Mutating an antibody Fv against a helix-turn-helix domain protein

The target was a helix-turn-helix domain protein from Posidoniimonas corsicana, possibly a single domain of it.

Target sequence: MQQTTRVLDSCRLPVIHIDTLAEHLRVERRWIINHWLKYDGPAGPCPHWRDGQNTFFHVGDLDEWTHRRCLPENR

Starting heavy and light variable domains, each numbered sequentially: VH: EVQLVESGGGLVQPGGSLRLSCAASGFTLSNYDMHWVRQAPGKGLEWVASINAFINFIYYADSVKGRFTISADTSKNTAYLQMNSLRAEDTAVYYCARSDVGDEGILDALDYWGQGTLVTVSS VL: DIQMTQSPSSLSASVGDRVTITCRASQSIDDELAWYQQKPGKAPKLLIYSASSLYSGVPSRFSGSRSGTDFTLTISSLQPEDFATYYCQQDDTFPYTFGQGTKVEIK

The two are predicted to dock like this:
Amino acid sequence: MQQTTRVLDSCRLPVIHIDTLAEHLRVERRWIINHWLKYDGPAGPCPHWRDGQNTFFHVGDLDEWTHRRCLPENR
Amino acid sequence: EVQLVESGGGLVQPGGSLRLSCAASGFTLSNYDMHWVRQAPGKGLEWVASINAFINFIYYADSVKGRFTISADTSKNTAYLQMNSLRAEDTAVYYCARSDVGDEGILDALDYWGQGTLVTVSS
Amino acid sequence: DIQMTQSPSSLSASVGDRVTITCRASQSIDDELAWYQQKPGKAPKLLIYSASSLYSGVPSRFSGSRSGTDFTLTISSLQPEDFATYYCQQDDTFPYTFGQGTKVEIK
């Protein structure tokens, strides 16, 4: 296996930008805003933060929220 | 040509079950949100359930939670509504509809509807 | 839940009249509102999305507007084919909710 030297191999970025998440989910970013960030059910809105025009998620928080949101009682 | 065709409606006794189908054509079902909306005779529209089949995100109206199950079979391009423990107040025409998830302009609006299927819950 | 209060519940108008139907949301929904037309025995059809954007194929006599949480559907010159029931619907947050409908009758 040939590995090229990667600047980021020695650290892992635990965050994802909303536009990258949208691409992964195959939805427009506004869909994430309306369905996850504005979610008003028992699981609460998806944890995130903003830096100017950018919205970010911690991958761990995102994973925990999506699991909780998909429990039958929170559907 | 986008089409949605509901089937599976009929007459059922209280406490009974029915399974509705929504066959989609002209688009890939998992690229959209799919919804069930019902209309009791002479009444207005009531949203029932939604699914995004690609990420398996589901939401129910409180009036049906625990009794109804929305699902999709992407290989058949078909959404379903399993209705259990039916009550008289579930009597309605059931429509399936879709909403766009990738076009910010028309996002979430119900742009195509099926013809509806009548469910009558009566002794 | 967001309540959508629609008024009037019914109206009668003549061909050529300007018709206005209003819908009030119980809280802010930005522009996340759609209008539908339903004729007897038929499924609803989308007219307006995002409060004011005209859906493809809908006649230009239909328009939508917003002032805060008050939304308006206007038919600038009523035609005989506009006899129908009209519904507003918020698509800001689940549960999606509809107004109770406005029946438009042509004199």

All structures and effects on binding described here were computed, and none was tested in an experiment.

The predicted call for the first mutant, heavy E104K + L107Y, was that binding went down against the parent (the best design so far, here the starting one). Both positions lay in CDR-H3, where E104 sat against the like-charged target E28 and L107 rested on target R30 and W31. A lysine might have relieved the repulsion, but the mutant could not be placed reliably on the target, and neither mutation could be blamed alone. The parent was kept.

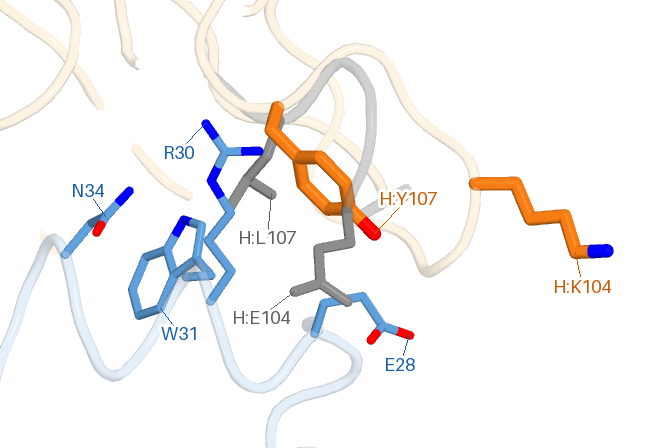
Heavy E104K + L107Y near target E28, R30, W31 and N34, with old side chains in gray, new ones in orange and target residues in blue. Only one of the repeated predictions is pictured each time, with dashes for its possible hydrogen bonds; the description keeps to bonds found in a majority of the models.

The light T93S + F94L mutant was predicted to bind more strongly. These smaller CDR-L3 side chains kept their predecessors' partners, S93 against target K38 and L94 against target H35. Elsewhere, heavy F57 gained target W31 and left T66 and C70. Trimming the loop may have let the Fv settle differently, though the contacts gave no clear reason for the gain. Both mutations entered the parent.

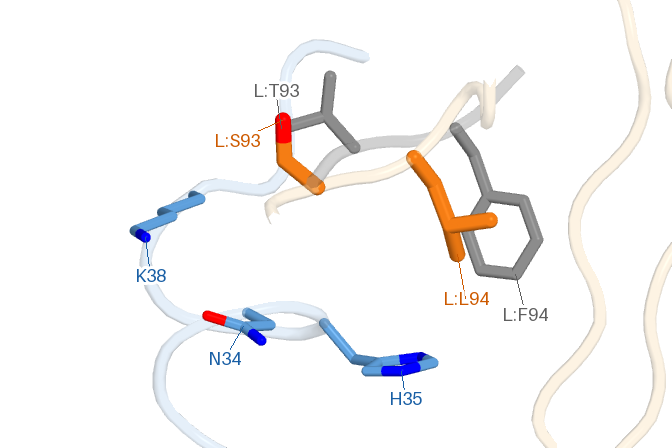
Light T93S + F94L with target N34, H35 and K38.

With heavy F57L + D108K, the modelled hold on the target became much looser. F57 in CDR-H2 had nestled among target W31, H35, W36 and R69, while D108 in CDR-H3 hydrogen-bonded to H35. The mutant had no dependable docking position. Leucine offered less surface to the aromatic patch and lysine could not accept a hydrogen bond, so either might have been responsible. Both were discarded.

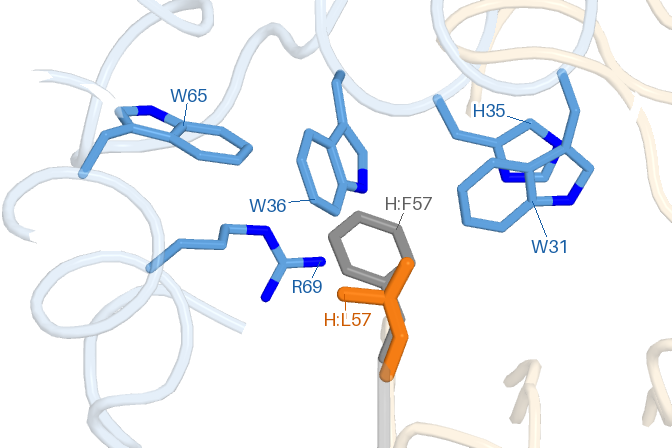
Heavy F57L, laid onto the parent's pose, with target W31, H35, W36, W65 and R69.

Light D92E was flagged for a possible loss of predicted affinity. In CDR-L3, D92 had lain against target K38 and formed a salt bridge with it. Glutamate kept the charge and added one methylene, yet the mutant's placement became uncertain, suggesting that reach mattered as well as charge. D92 stayed.

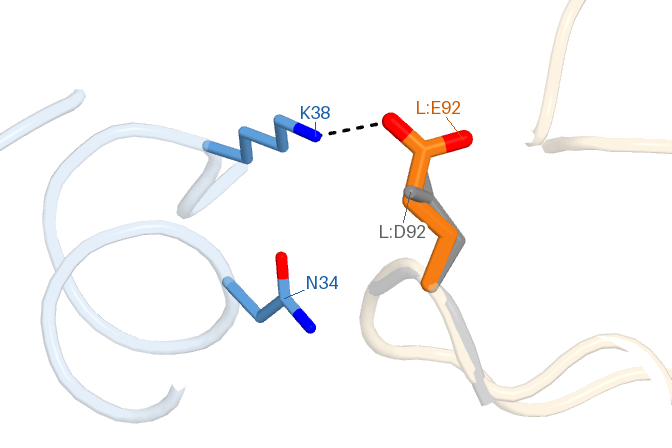
Light D92E with target N34 and K38.

For heavy D108H + light L94T, the computed call was that binding fell sharply. Both original residues had touched target H35, the aspartate through a hydrogen bond and the leucine through its nonpolar surface. No trustworthy complex emerged. Changing both neighbors of that histidine may have removed too much support, and the parent stood.

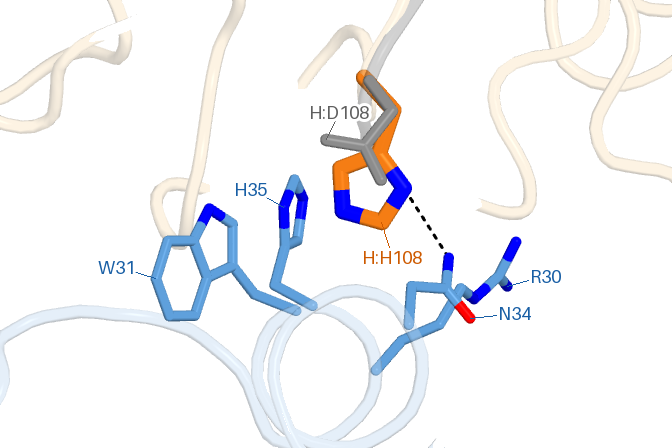
Heavy D108H with target R30, W31, N34 and H35.

The heavy F54Y + F57Y mutant was expected to bind far less strongly. In CDR-H2, F54 had covered target L25 and R26, and F57 had occupied the patch around W36. Each ring gained only a hydroxyl, but the model could no longer seat the Fv with confidence. A hydroxyl buried without a partner is costly, which could have applied at either site. Neither tyrosine was retained.

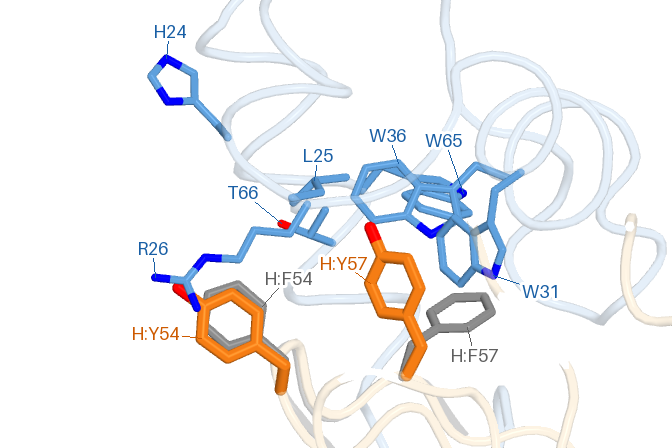
Heavy F54Y + F57Y, laid onto the parent's pose, with target H24, L25, R26, W31, W36, W65 and T66.

Heavy G102R + light Y55Q tightened the predicted hold. G102 in CDR-H3 had only grazed target E28, whereas the arginine lay along target R26 and hydrogen-bonded to its backbone, despite their like charges. Light position 55, in CDR-L2, had no lasting contact before or after. Heavy F57 traded target W31 for T66 and C70, and light L94 lost H35. The arginine looked the likelier contributor, but the mutations were not separated, and both joined the parent.

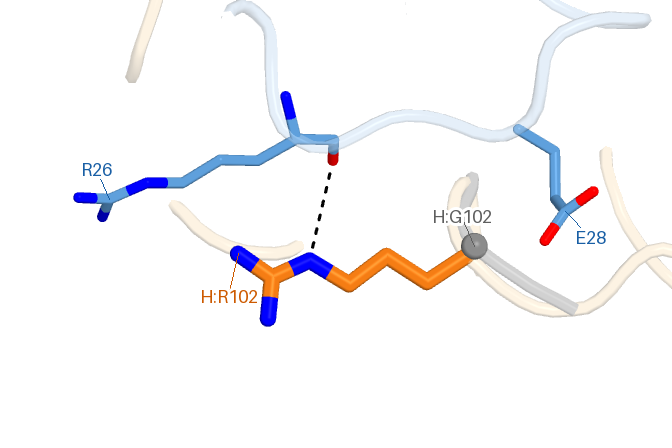
Heavy G102R with target R26 and E28.

Heavy F54Y + V101W drew a flag for a possible large drop in predicted affinity. Y54 kept target R26 but lost L25. W101 in CDR-H3 preserved the valine's contacts with target V27 and W31 and its backbone hydrogen bond to E28, and also reached R26. Meanwhile, heavy R102 lost all contact with R26, perhaps crowded out by the indole. The mutant was dropped.

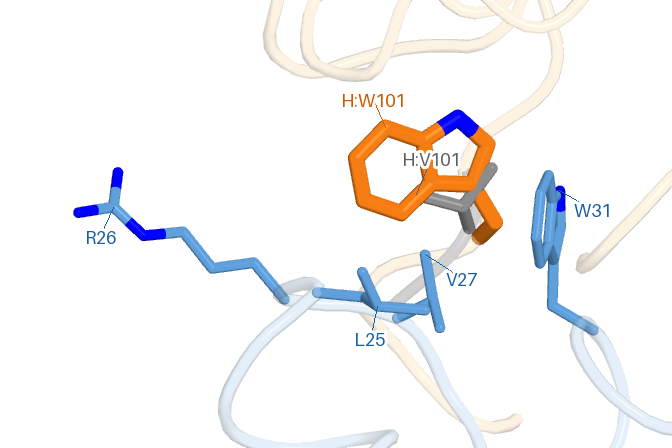
Heavy V101W with target L25, R26, V27 and W31.

The modelled call on heavy I58P + R102L was weaker binding. P58 in CDR-H2 kept the backbone hydrogen bond to target R69 but lost the isoleucine's contact with R75, and heavy framework K65 lost its hydrogen bond to the R75 backbone. L102 touched target V27 instead of engaging R26. Heavy D33 and N52 gained packing against target W31, and heavy Y59 a hydrogen bond to W36, but these apparently did not compensate. The parent was unchanged.

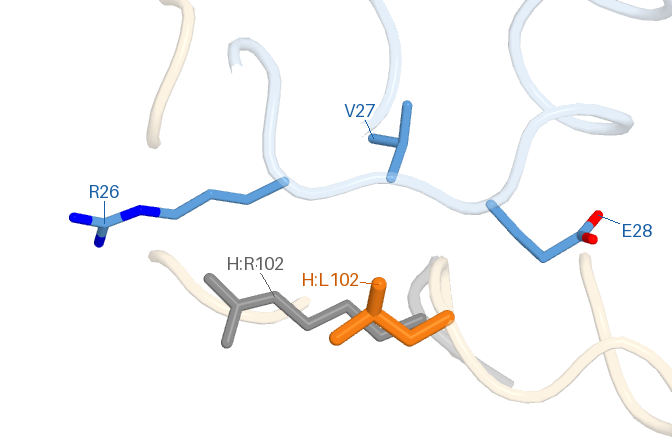
Heavy R102L with target R26, V27 and E28.

The light S93A mutant was predicted to bind about as strongly as the parent. Serine had rested against target K38, while alanine only brushed K38 and N34. The hydroxyl therefore seemed to contribute little. With nothing gained, S93 remained.

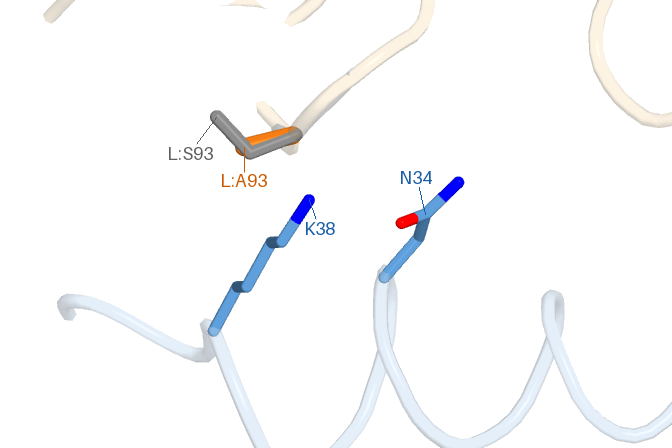
Light S93A with target N34 and K38.

Under heavy F54I + light E32S, the computed grip loosened greatly. I54 made no steady contact where the phenylalanine had covered target L25 and R26. In CDR-L1, S32 still hydrogen-bonded to target R30, but the glutamate's salt bridge and packing were gone. Both replacements plausibly lacked the reach of the originals, and neither was carried forward.

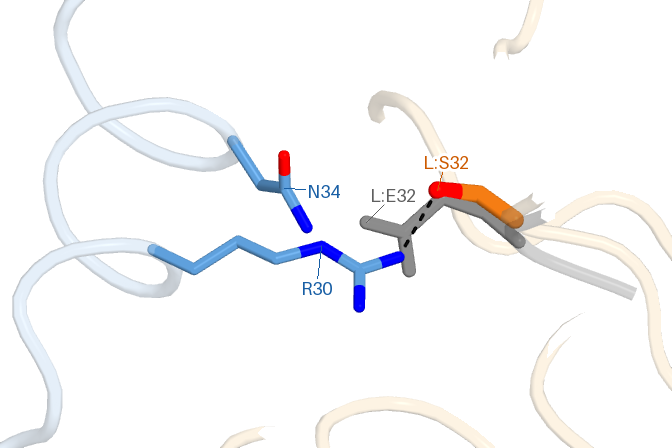
Light E32S with target R30 and N34.

The flag on heavy R102N was a possible steep loss of predicted affinity. Arginine had stretched along target R26 to its backbone, and with the shorter, neutral asparagine the Fv found no reliable position. This single mutation supported the inference that arginine's length or charge mattered here. R102 was kept.

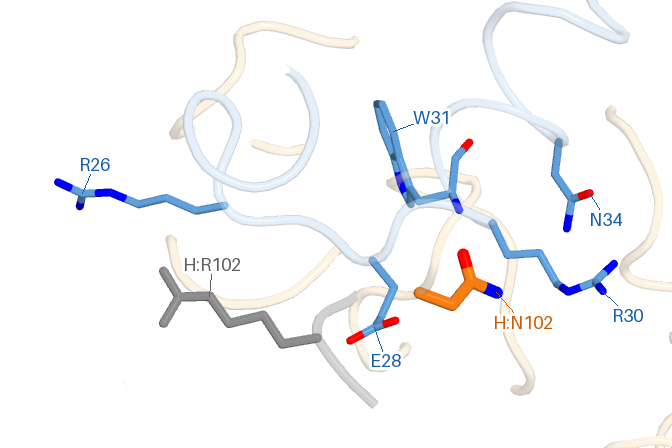
Heavy R102N, laid onto the parent's pose, with target R26, E28, R30, W31 and N34.

For heavy I55T + light D30E, the predicted call was that binding went far down. I55 in CDR-H2 had pressed against target L25 and W31, while D30 in CDR-L1 scarcely reached target R30. The mutant's binding mode was unresolved. Putting a polar threonine against a hydrophobic surface seemed the likelier cause, although the pair could not establish that. The parent stayed.

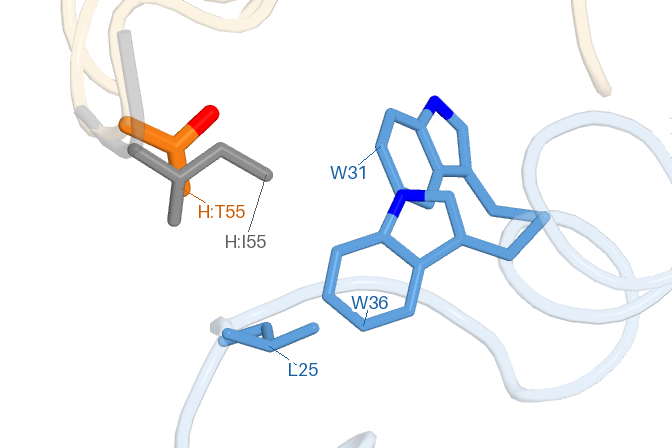
Heavy I55T, laid onto the parent's pose, with target L25, W31 and W36.

The heavy F57L + Y59P mutant was expected to bind much less strongly. F57 had sat among target W36, W65, T66, R69 and C70, while Y59, also in CDR-H2, only skimmed R69 and R75. Again no convincing complex formed. Leucine may have underfilled the site, and proline may have distorted the backbone next to heavy I58. Both were set aside.

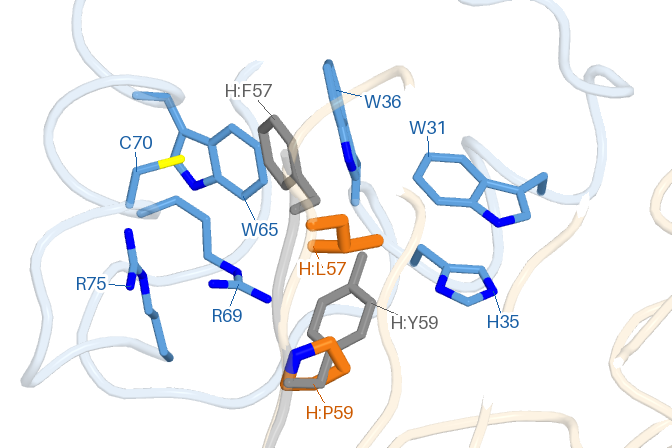
Heavy F57L + Y59P, laid onto the parent's pose, with target W31, H35, W36, W65, R69, C70 and R75.

Heavy D108W left the predicted hold far looser. Tryptophan gave up the aspartate's hydrogen bond and packing with target H35 and leaned on R30 instead. Heavy L107 picked up target E28 and light L94 regained H35, evidently without making up the loss. Together with the lysine and histidine mutants, this suggested that the site favored a small, acidic hydrogen-bond acceptor. D108 was retained.

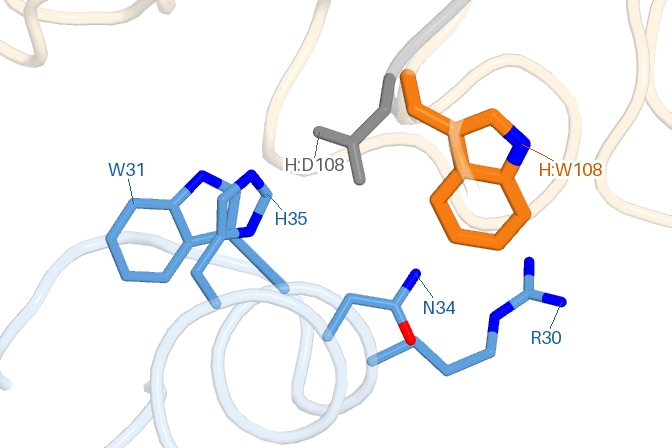
Heavy D108W with target R30, W31, N34 and H35.

Heavy D103E + light D92L was flagged as a possible loss in computed affinity. D103 in CDR-H3 had been marginal, just reaching target E28, and E103 had no steady partner. L92 gave up the salt bridge and only grazed target K38 and N34, while light Y96 lost a hydrogen bond to target H35. The missing salt bridge was the simplest explanation, and the parent was kept.

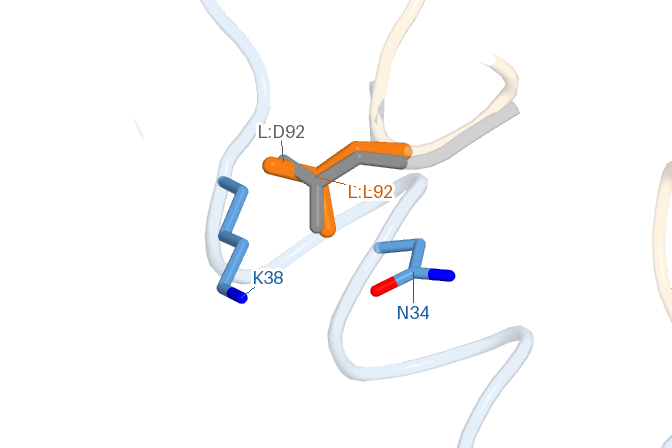
Light D92L with target N34 and K38.

The predicted call for light D91S was that binding went up. D91 in CDR-L3 had hardly touched target N34, whereas S91 hydrogen-bonded to it through the backbone, although light Y96 lost its bond to target H35. Because the new bond did not use the serine side chain, the benefit may have been indirect: removing a charge with no target partner could have let the loop settle. This mutant became the parent.

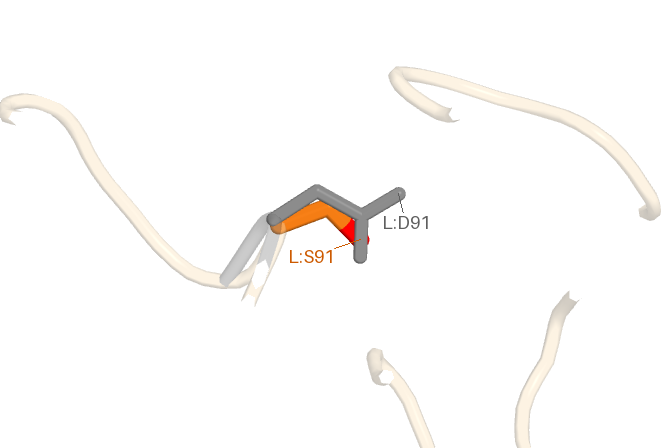
Light D91S, with no target residue close enough to be drawn.

That parent was the best design overall, carrying heavy G102R and light Y55Q + D91S + T93S + F94L. It was predicted to bind far better than the starting design, with moderate confidence in the modelled interface.

Final sequence: VH: EVQLVESGGGLVQPGGSLRLSCAASGFTLSNYDMHWVRQAPGKGLEWVASINAFINFIYYADSVKGRFTISADTSKNTAYLQMNSLRAEDTAVYYCARSDVRDEGILDALDYWGQGTLVTVSS VL: DIQMTQSPSSLSASVGDRVTITCRASQSIDDELAWYQQKPGKAPKLLIYSASSLQSGVPSRFSGSRSGTDFTLTISSLQPEDFATYYCQQSDSLPYTFGQGTKVEIK

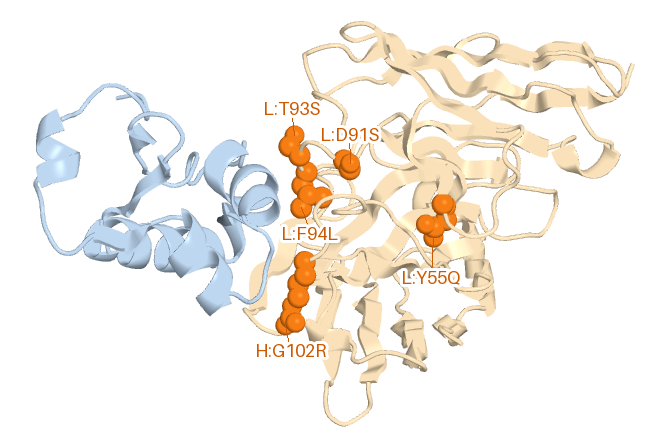
The whole final complex, with the target in pale blue, the binder in pale orange and side chains that differ from the start as orange spheres.

For this target, the predictions favored hydrophobic side chains over its nonpolar patches: heavy F54 and I55 at target L25, heavy I55, V101 and L107 around target W31, and heavy F57 beside target W36 and W65. Backbone hydrogen bonds supported these, from heavy V101 to target E28 and heavy I58 to target R69, with heavy K65 reaching the backbone of target R75.

On the polar side, they favored acids of the right length, with heavy D108 at target N34 and H35, light E32 at target R30 and light D92 at target K38. They also preferred arginine at heavy 102, reaching the backbone of target R26, and a compact CDR-L3, with serine at light 91, serine or alanine at 93 and leucine at 94.

The clearest things to avoid, each shown by a single mutation, were bulk at heavy 108, a short neutral residue at heavy 102 and a longer acid at light 92. Hydroxyls, smaller side chains or prolines in CDR-H2, and tryptophan at heavy 101, also accompanied predicted losses, but only in paired mutations, so their individual costs remained uncertain.